# Editing a minibinder against a bacterial DUF4878 domain-containing protein

The binder covers a surface of this bacterial DUF4878 domain-containing protein where helices lie beside strands. Aliphatic and aromatic side chains share the site with charged and polar ones, and several loops complete it.

Target sequence: MRRLILVLCMVTSLLACSRPAPTLQPTPFADPADEIRAVVTRYLDAVYHGRAGEAWLMHSRATNQGESFDEFAEVVRIAAELGPRIEILQIDPPEIRGDQASVIVVQRLGPRVSTYMFRLVYEDGFWKIHNPRDLVPQP

The starting design, a helical minibinder of 77 residues: METEDEALAELAKFKEKMSRFLAKKYGLSLEALRRAFKSELQAAVRKHPSGSSQQIFLPILELFPDDEEDERRRRAQ

Predicted starting complex, target first:
Amino acid sequence: MRRLILVLCMVTSLLACSRPAPTLQPTPFADPADEIRAVVTRYLDAVYHGRAGEAWLMHSRATNQGESFDEFAEVVRIAAELGPRIEILQIDPPEIRGDQASVIVVQRLGPRVSTYMFRLVYEDGFWKIHNPRDLVPQP
Amino acid sequence: METEDEALAELAKFKEKMSRFLAKKYGLSLEALRRAFKSELQAAVRKHPSGSSQQIFLPILELFPDDEEDERRRRAQ
């Protein structure tokens, strides 16, 4: 009886010691602003270099429901004819409000500079580029 | 190193490709787009709210000269 109890305890302890660690990788989350700036950087790099599939996966659900991938890919192919010559000068600190954000980007082509605002939503655990059709004013 | 003239030349090539795409996709006039590119694109966005066209092309459109500036440059040449 004592020997059975000792063996059972030893086997149980070995199995507990050898069980895989929990796969919860809580990323001590970087500042949401850092994630948003990284998302916008990757998105623009993908679009400006013709990587439509990568950019498509960075869209919010609502953005992709408004357009087919083939339509988006055609726009990206055209953008990539100029995009590699465009330089991103600055991505401002984002304005974050709950699960929504906006960020101003400054870019240039030679001496010509432009400024534009990107919108994002927090969705499925990530910040996503958000430009659904219903954001466009109708006459 | 890009000069203003080199940047404008690159934008002009891209404008032609964008205009052909927009004319095909939305039935827009190529002649109108060549004459008043920014105004025609803004009007097209109002009528045909394509998420990717706005999301991708509008930041690039901001690099373009205004239609009045573009007209002045064409007249000076």

Binder helix 1 lies along the target helix bearing Ile78 and Leu82 and reaches the target's Leu109 and Arg112. Binder helix 4 meets both helices and strands, including target Tyr43, Phe72 and Tyr116. Every structure and outcome here is computed, and none comes from measurement. Each trial edits the current lead, meaning the best design so far, and is compared with it.

## Trial 1: Glu2 to Leu

Glu2, in the binder's opening loop, only grazes target Pro111. Changing it to Leu is predicted to improve binding, and this variant becomes the current lead. Leu2 rests against target Arg85 and Leu109, and binder Met1 reaches target Arg108. The nonpolar side chain probably helps fasten this end of the binder.

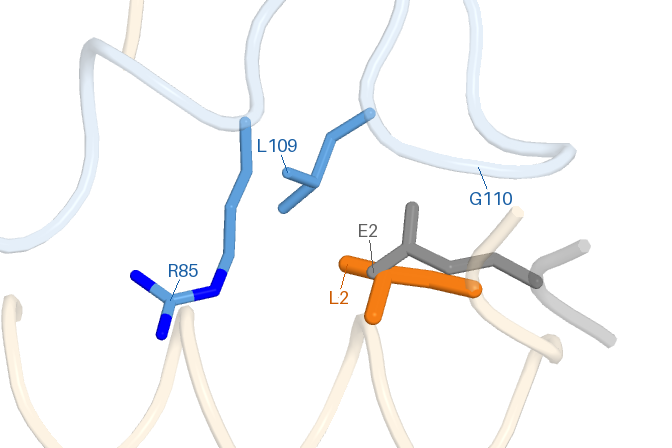
Glu2 to Leu, with the old side chain in gray, the new one in orange, and target Arg85, Leu109 and Gly110 in blue. The close-ups each come from a single predicted structure, whose polar contacts are dashed; the text follows the consensus of the predictions, so the two can differ.

## Trial 2: His48 to Asp and Leu63 to Asp

Two binder residues become Asp: His48 in helix 3, which has no lasting target contact, and Leu63 in helix 4, which nestles among target Ile86, Arg108, Leu109, Val113 and Ser114. Predicted binding is greatly reduced, and both edits are dropped.

Asp48 stays clear of the target, Asp63 trades the leucine's packing for a hydrogen bond to target Ser114, and the binder shifts. Placing a charge in a largely nonpolar pocket is the likely cost, although the pair cannot be separated.

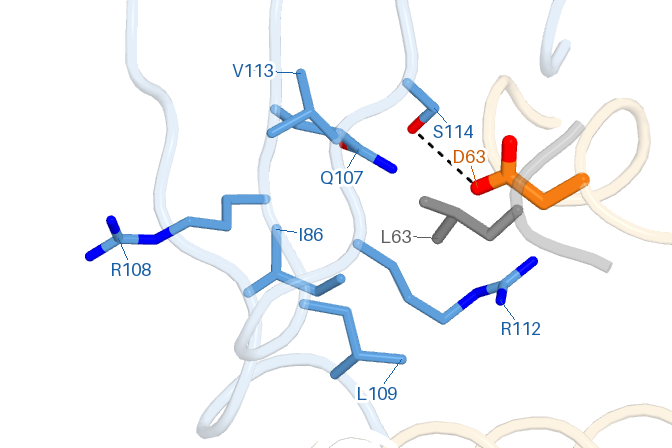
Leu63 to Asp among target residues including Ile86, Leu109 and Ser114.

## Trial 3: Gln55 to Val

Gln55 in binder helix 4 lies against target Tyr43, Phe118, Ile129 and Asn131. The Val variant is expected to be a much weaker binder and is set aside. Val55 finds no stable partner, the binder moves, and neighbouring hydrogen bonds to target Glu67 and Asn131 disappear. Valine may be too short for this site, and its branching near the backbone suits helices poorly.

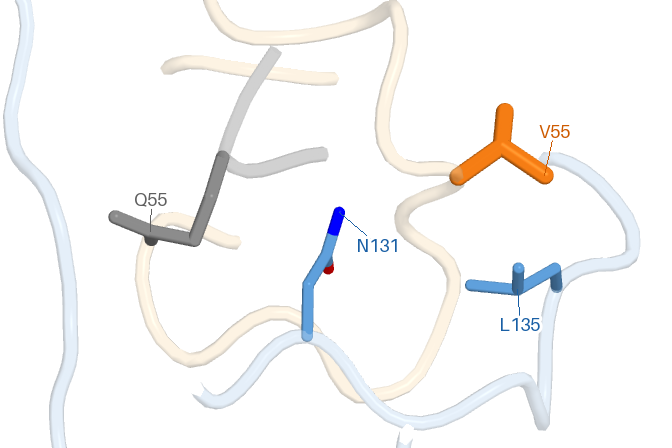
Gln55 to Val near target Asn131 and Leu135, with the old binder overlaid on the new pose.

## Trial 4: Ala7 to Phe

Ala7 in binder helix 1 touches target Leu109. With Phe here, the design underperforms badly in silico, so Ala stays. The ring reaches target Leu109, Pro111 and Arg112, but binder Leu2 loses target Leu109 and binder Glu4 loses its salt bridge to target Arg112. The added bulk seems to displace its neighbours, so a residue can gain contacts while the design suffers.

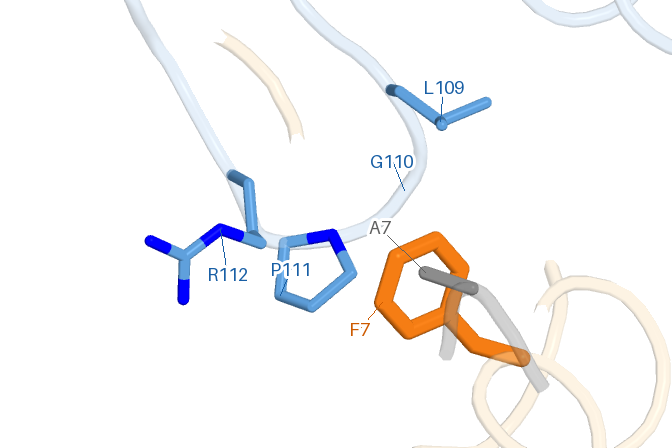
Ala7 to Phe beside target Leu109, Gly110, Pro111 and Arg112.

## Trial 5: Tyr26 to Asn

Tyr26 in binder helix 1 makes only glancing contact with target Glu71. Asn is predicted to weaken binding sharply and is rejected. It holds no steady target contact, and the binder repositions, taking its Leu2 off target Arg85 and Leu109. The old contact is too faint to explain this, but the large ring may support the binder's own fold.

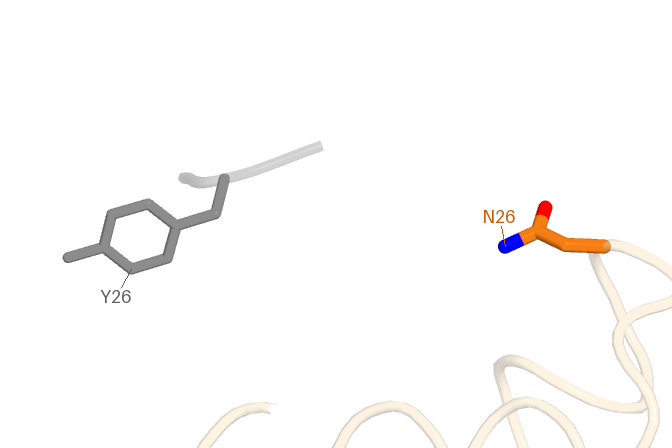
Tyr26 to Asn, with the old binder overlaid on the new pose and no target residue near enough to draw.

## Trial 6: Phe21 to His and Leu58 to Tyr

Binder Phe21 in helix 1 covers target Glu74, Val75 and Ile78, while binder Leu58 in helix 4 meets target Tyr116. With His and Tyr in their places, predicted binding is essentially unchanged, and the current lead stands. His21 hydrogen bonds to target Glu74 but leaves Val75, and Tyr58 moves to target Pro137. Gains and losses may cancel.

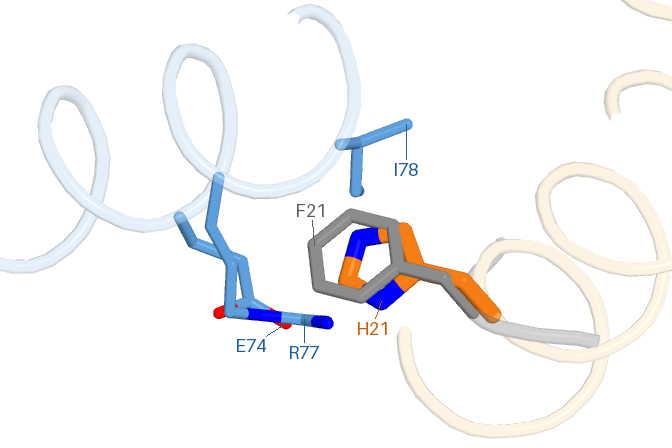
Phe21 to His near target Glu74, Arg77 and Ile78, with the old binder overlaid on the new pose.

## Trial 7: Ser52 to Gly and Glu62 to Arg

In binder helix 4, Ser52 touches target Phe72 and hydrogen bonds to target Glu67 through both backbone and side chain, while Glu62 rests on target Ser114. Changing them to Gly and Arg is predicted to strengthen binding, and both edits enter the current lead.

Gly52 keeps the backbone bond to target Glu67. Arg62 lies along target Ser114 and Tyr116 and hydrogen bonds to the target backbone at Thr115 and Pro139. Arginine's reach may help, as may a closer approach at glycine, but neither can be credited alone.

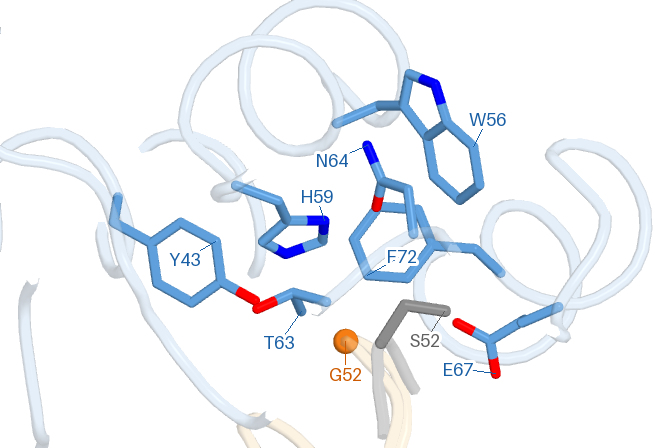
Ser52 to Gly among target residues including Thr63, Glu67 and Phe72.

## Trial 8: Pro49 to Val

Pro49, in the loop before binder helix 4, just brushes target Arg133. The Val variant outperforms the current lead in silico and replaces it. Val49 touches that arginine just as lightly, so its own contacts do not explain the gain. Elsewhere, binder Ala7 and Leu8 pick up target Arg112, while binder Met18 leaves target Val75 and Ile78. Removing proline's backbone restraint may let the helices settle differently.

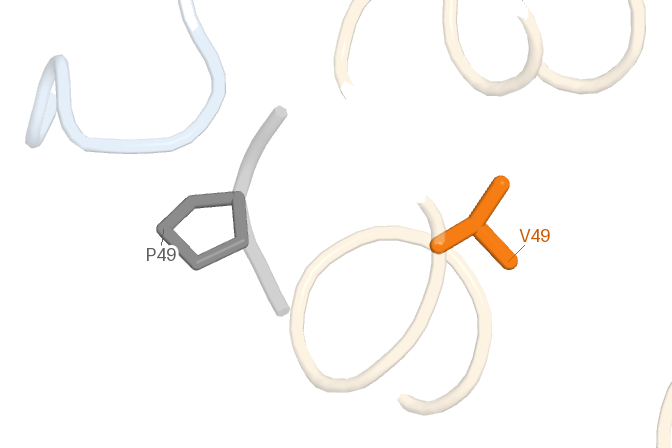
Pro49 to Val, with the old binder overlaid on the new pose and no target residue within drawing range.

## Trial 9: Lys17 to Ser

Lys17 in binder helix 1 leans on target Ile78 and forms a salt bridge with target Glu81. Ser leaves predicted binding about the same and is not kept. It still touches the isoleucine and hydrogen bonds to the glutamate, suggesting that the positive charge is dispensable.

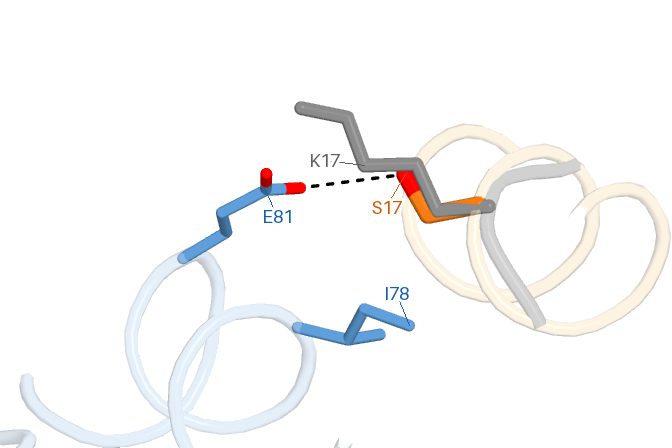
Lys17 to Ser beside target Ile78 and Glu81.

## Trial 10: Lys47 to Asp

Lys47 in binder helix 3 hydrogen bonds through its backbone to target Arg133. Reversing the charge with Asp makes no clear difference in silico, so Lys remains. Asp47 forms the same backbone bond, which probably explains why the side chain matters little.

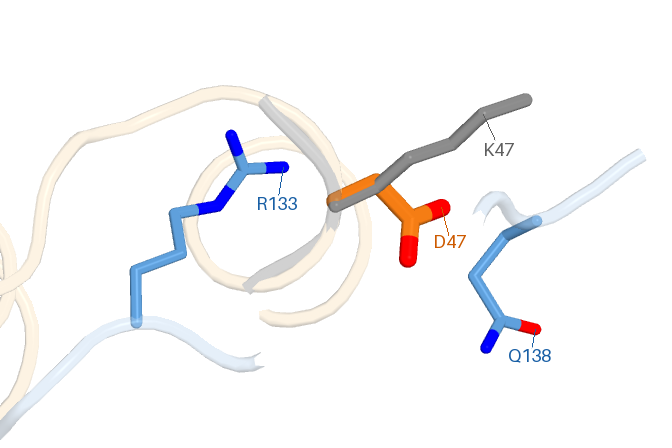
Lys47 to Asp near target Arg133 and Gln138.

## Trial 11: Leu58 to Arg

Binder Leu58 sits against Tyr116 on a target strand. The Arg variant is expected to bind about as well, and the current lead is retained. Arg58 preserves that contact and adds a hydrogen bond to target Asn131. Such a bond may merely replace one with water.

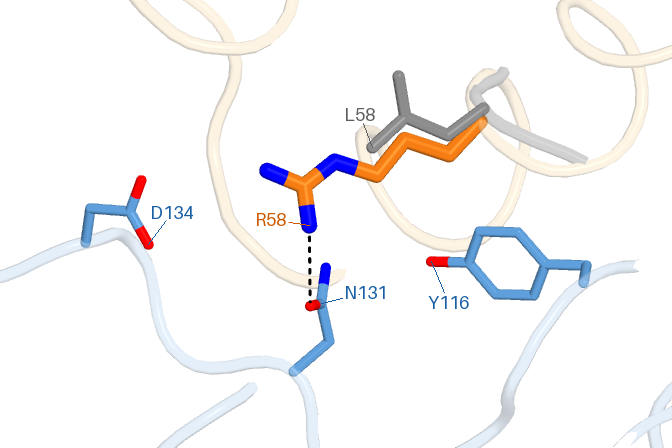
Leu58 to Arg with target Tyr116, Asn131 and Asp134.

## Trial 12: Glu10 to Gln

Glu10 in binder helix 1 touches target Leu82 and forms a salt bridge with target Arg85. Predicted binding is effectively unchanged with Gln, which is not adopted. Gln10 still lies against the arginine but loses the bridge and the leucine contact, so these apparently contribute little.

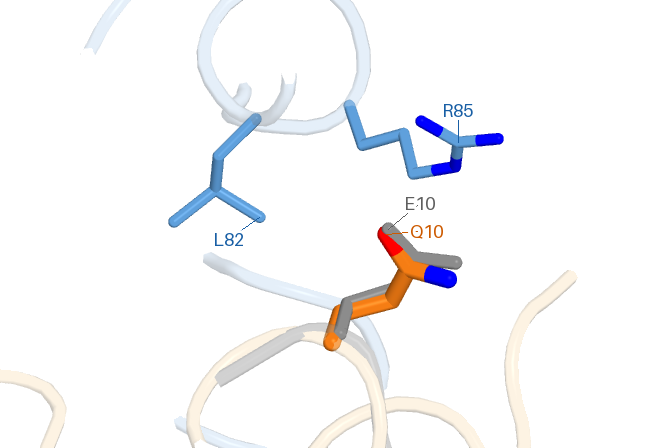
Glu10 to Gln beside target Leu82 and Arg85.

## Trial 13: Lys17 to Asp

This edit puts an acid where binder Lys17 contacts target Ile78 and pairs with target Glu81. The variant performs on a par with the current lead in silico, and Lys stays. Asp17 retains only the isoleucine contact. Together with the Ser variant, this suggests that the salt bridge is optional.

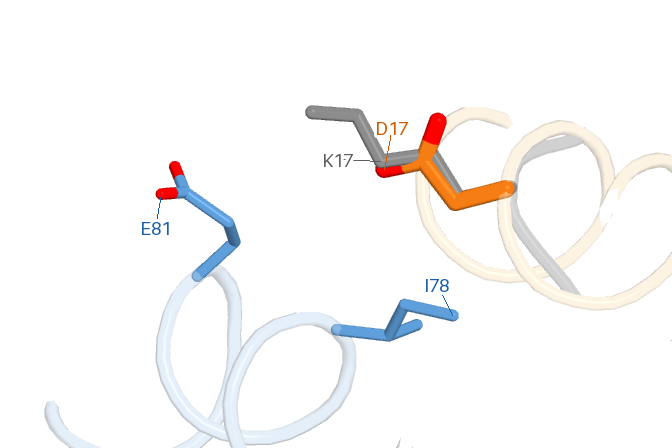
Lys17 to Asp beside target Ile78 and Glu81.

## Trial 14: Arg62 to Gly

Binder Arg62 now hydrogen bonds to the backbone and side chain of target Thr115 and lies against target Tyr116. Cutting it back to Gly has no appreciable effect on predicted binding, and Arg is retained.

Gly62 only skims target Val113 and Ser114, while binder Gln55 exchanges target Tyr43, Ile129 and Asn131 for Tyr116. The arginine appears unnecessary in this background, a caution against attributing the gain in trial 7 to its hydrogen bonds.

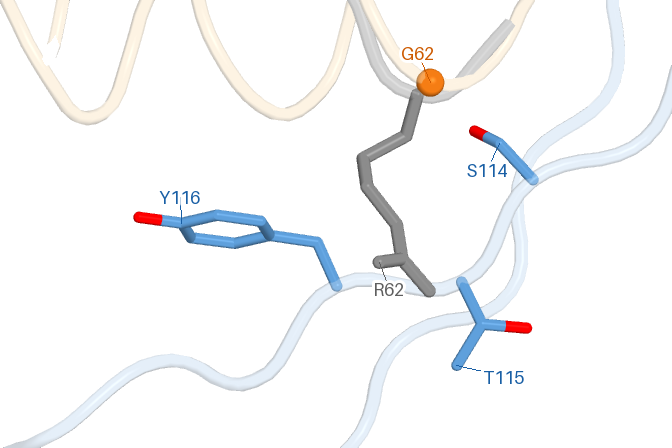
Arg62 to Gly with target Ser114, Thr115 and Tyr116.

## Trial 15: Leu58 to Tyr

Binder Leu58, which contacts target Tyr116, becomes Tyr without an accompanying edit. Predicted binding holds level, so the current lead keeps Leu. Tyr58 meets the same target ring. Leu, Arg and Tyr all seem to offer enough carbon surface for this contact.

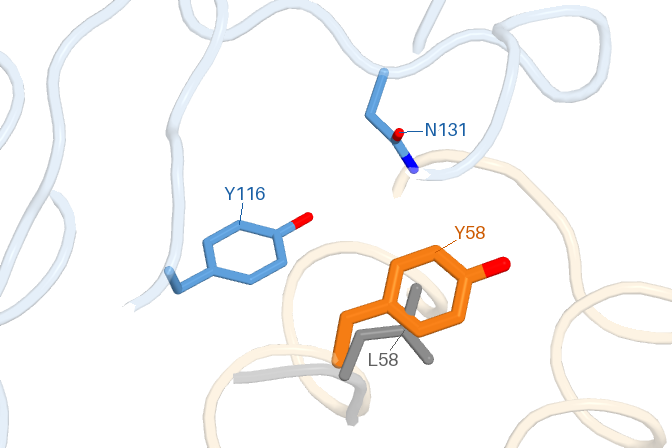
Leu58 to Tyr near target Tyr116 and Asn131.

## Trial 16: Leu2 to Phe and Phe57 to Met

Binder Leu2 rests on target Arg85 and Leu109, and binder Phe57 in helix 4 on target Val75. With Phe and Met respectively, the design is expected to be neither a stronger nor a weaker binder, and neither edit is kept. Both positions retain their partners, and Phe2 adds target Gly110. Nonpolar character may matter more here than exact shape.

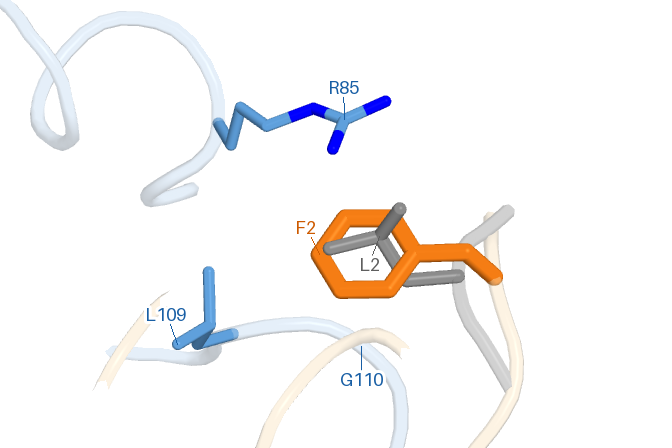
Leu2 to Phe beside target Arg85, Leu109 and Gly110.

## Trial 17: Glu4 to Phe and Arg62 to Lys

Glu4 in binder helix 1 touches target Pro111 and forms a salt bridge with target Arg112, while binder Arg62 engages target Thr115 and Tyr116. Substituting Phe and Lys leaves predicted binding much as it was, and the current lead stands. Phe4 keeps only the proline contact, and Lys62 only the bond to the threonine's backbone. The lost interactions appear minor, though the edits could offset each other.

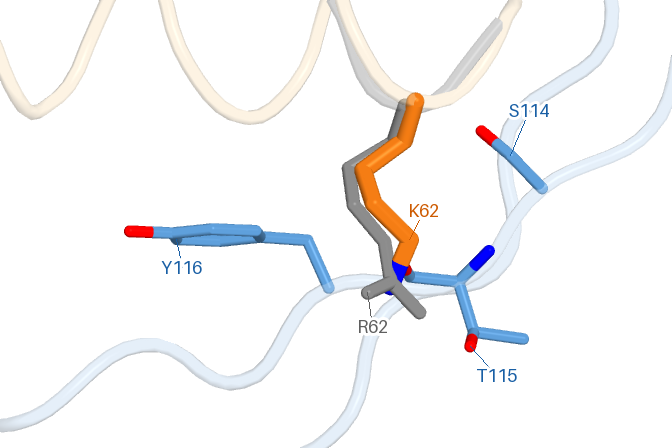
Arg62 to Lys with target Ser114, Thr115 and Tyr116.

## Trial 18: Tyr26 to Trp

In the current lead, binder Tyr26 hydrogen bonds to target Glu71. Trp is predicted neither to improve nor to impair binding, and is not carried forward. Like Asn earlier, it makes no persistent target contact, yet only Asn is costly. This supports the inference that a large aromatic residue here serves the binder's own structure.

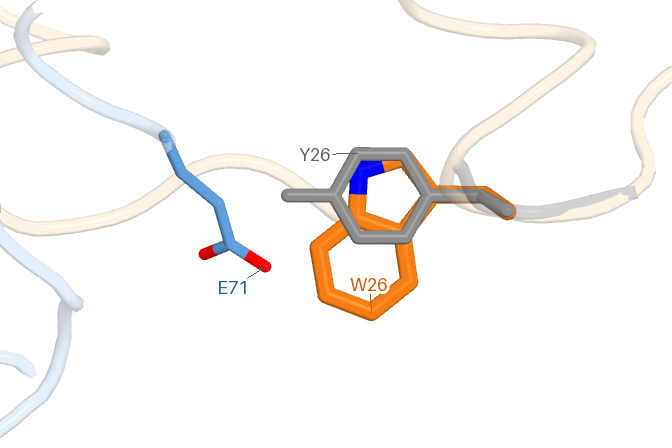
Tyr26 to Trp near target Glu71.

## Trial 19: Pro59 to Gln

Pro59 in binder helix 4 sits against target Tyr116 and Phe118, and its backbone hydrogen bonds to target Gln107. The Gln variant roughly matches the current lead in silico, so Pro remains. Gln59 gives up target Phe118, keeps the other two partners and hydrogen bonds to target Tyr48. The new bond may compensate for the lost packing.

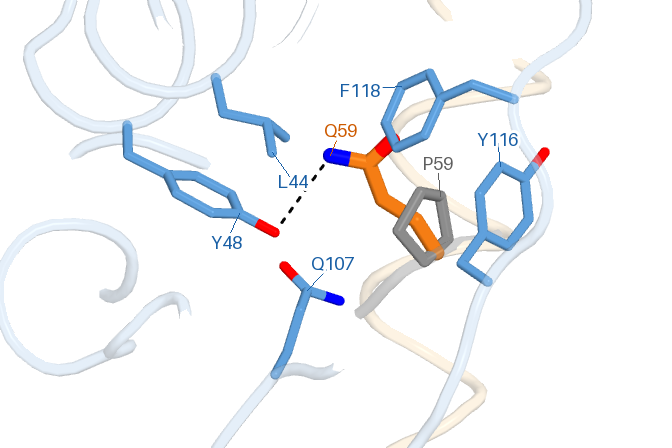
Pro59 to Gln among target residues including Tyr48, Gln107, Tyr116 and Phe118.

## The resulting design

The best design overall comes from trial 8 and carries Glu2 to Leu, Pro49 to Val, Ser52 to Gly and Glu62 to Arg. It is expected to be a much stronger binder than the start, and its interface is modelled with confidence.

Final sequence: MLTEDEALAELAKFKEKMSRFLAKKYGLSLEALRRAFKSELQAAVRKHVSGGSQQIFLPILRLFPDDEEDERRRRAQ

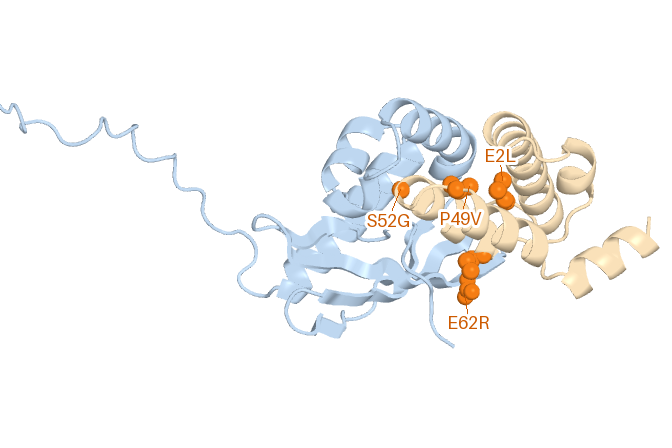
The whole final complex, with the target in pale blue, the binder in pale orange and side chains that differ from the start as orange spheres.

## What this target wants from a binder

The predictions favor a close fit along binder helix 4, with a nonpolar residue such as Leu63 against target Ile86 and Leu109, and the reach of Gln55 toward target Tyr43 and Phe118. Binder Phe14, Ile56 and Ile60 also cover nonpolar surface, although no trial tests them. Near target Leu109, the predictions favor a sizeable hydrophobic residue at binder position 2 and a small one at 7.

In supporting positions, they favor a large aromatic at binder position 26 and Val over Pro at 49. Gly52 and Arg62 are favored as a pair, though Arg62 can be removed at little predicted cost. Binder positions 10, 17, 47, 58 and 59 tolerate the replacements tried, and no salt bridge tested appears essential.

The binder edits to avoid, by these predictions, are a bulky ring at 7, a short branched residue at 55, a small polar residue at 26 and probably an acid at 63.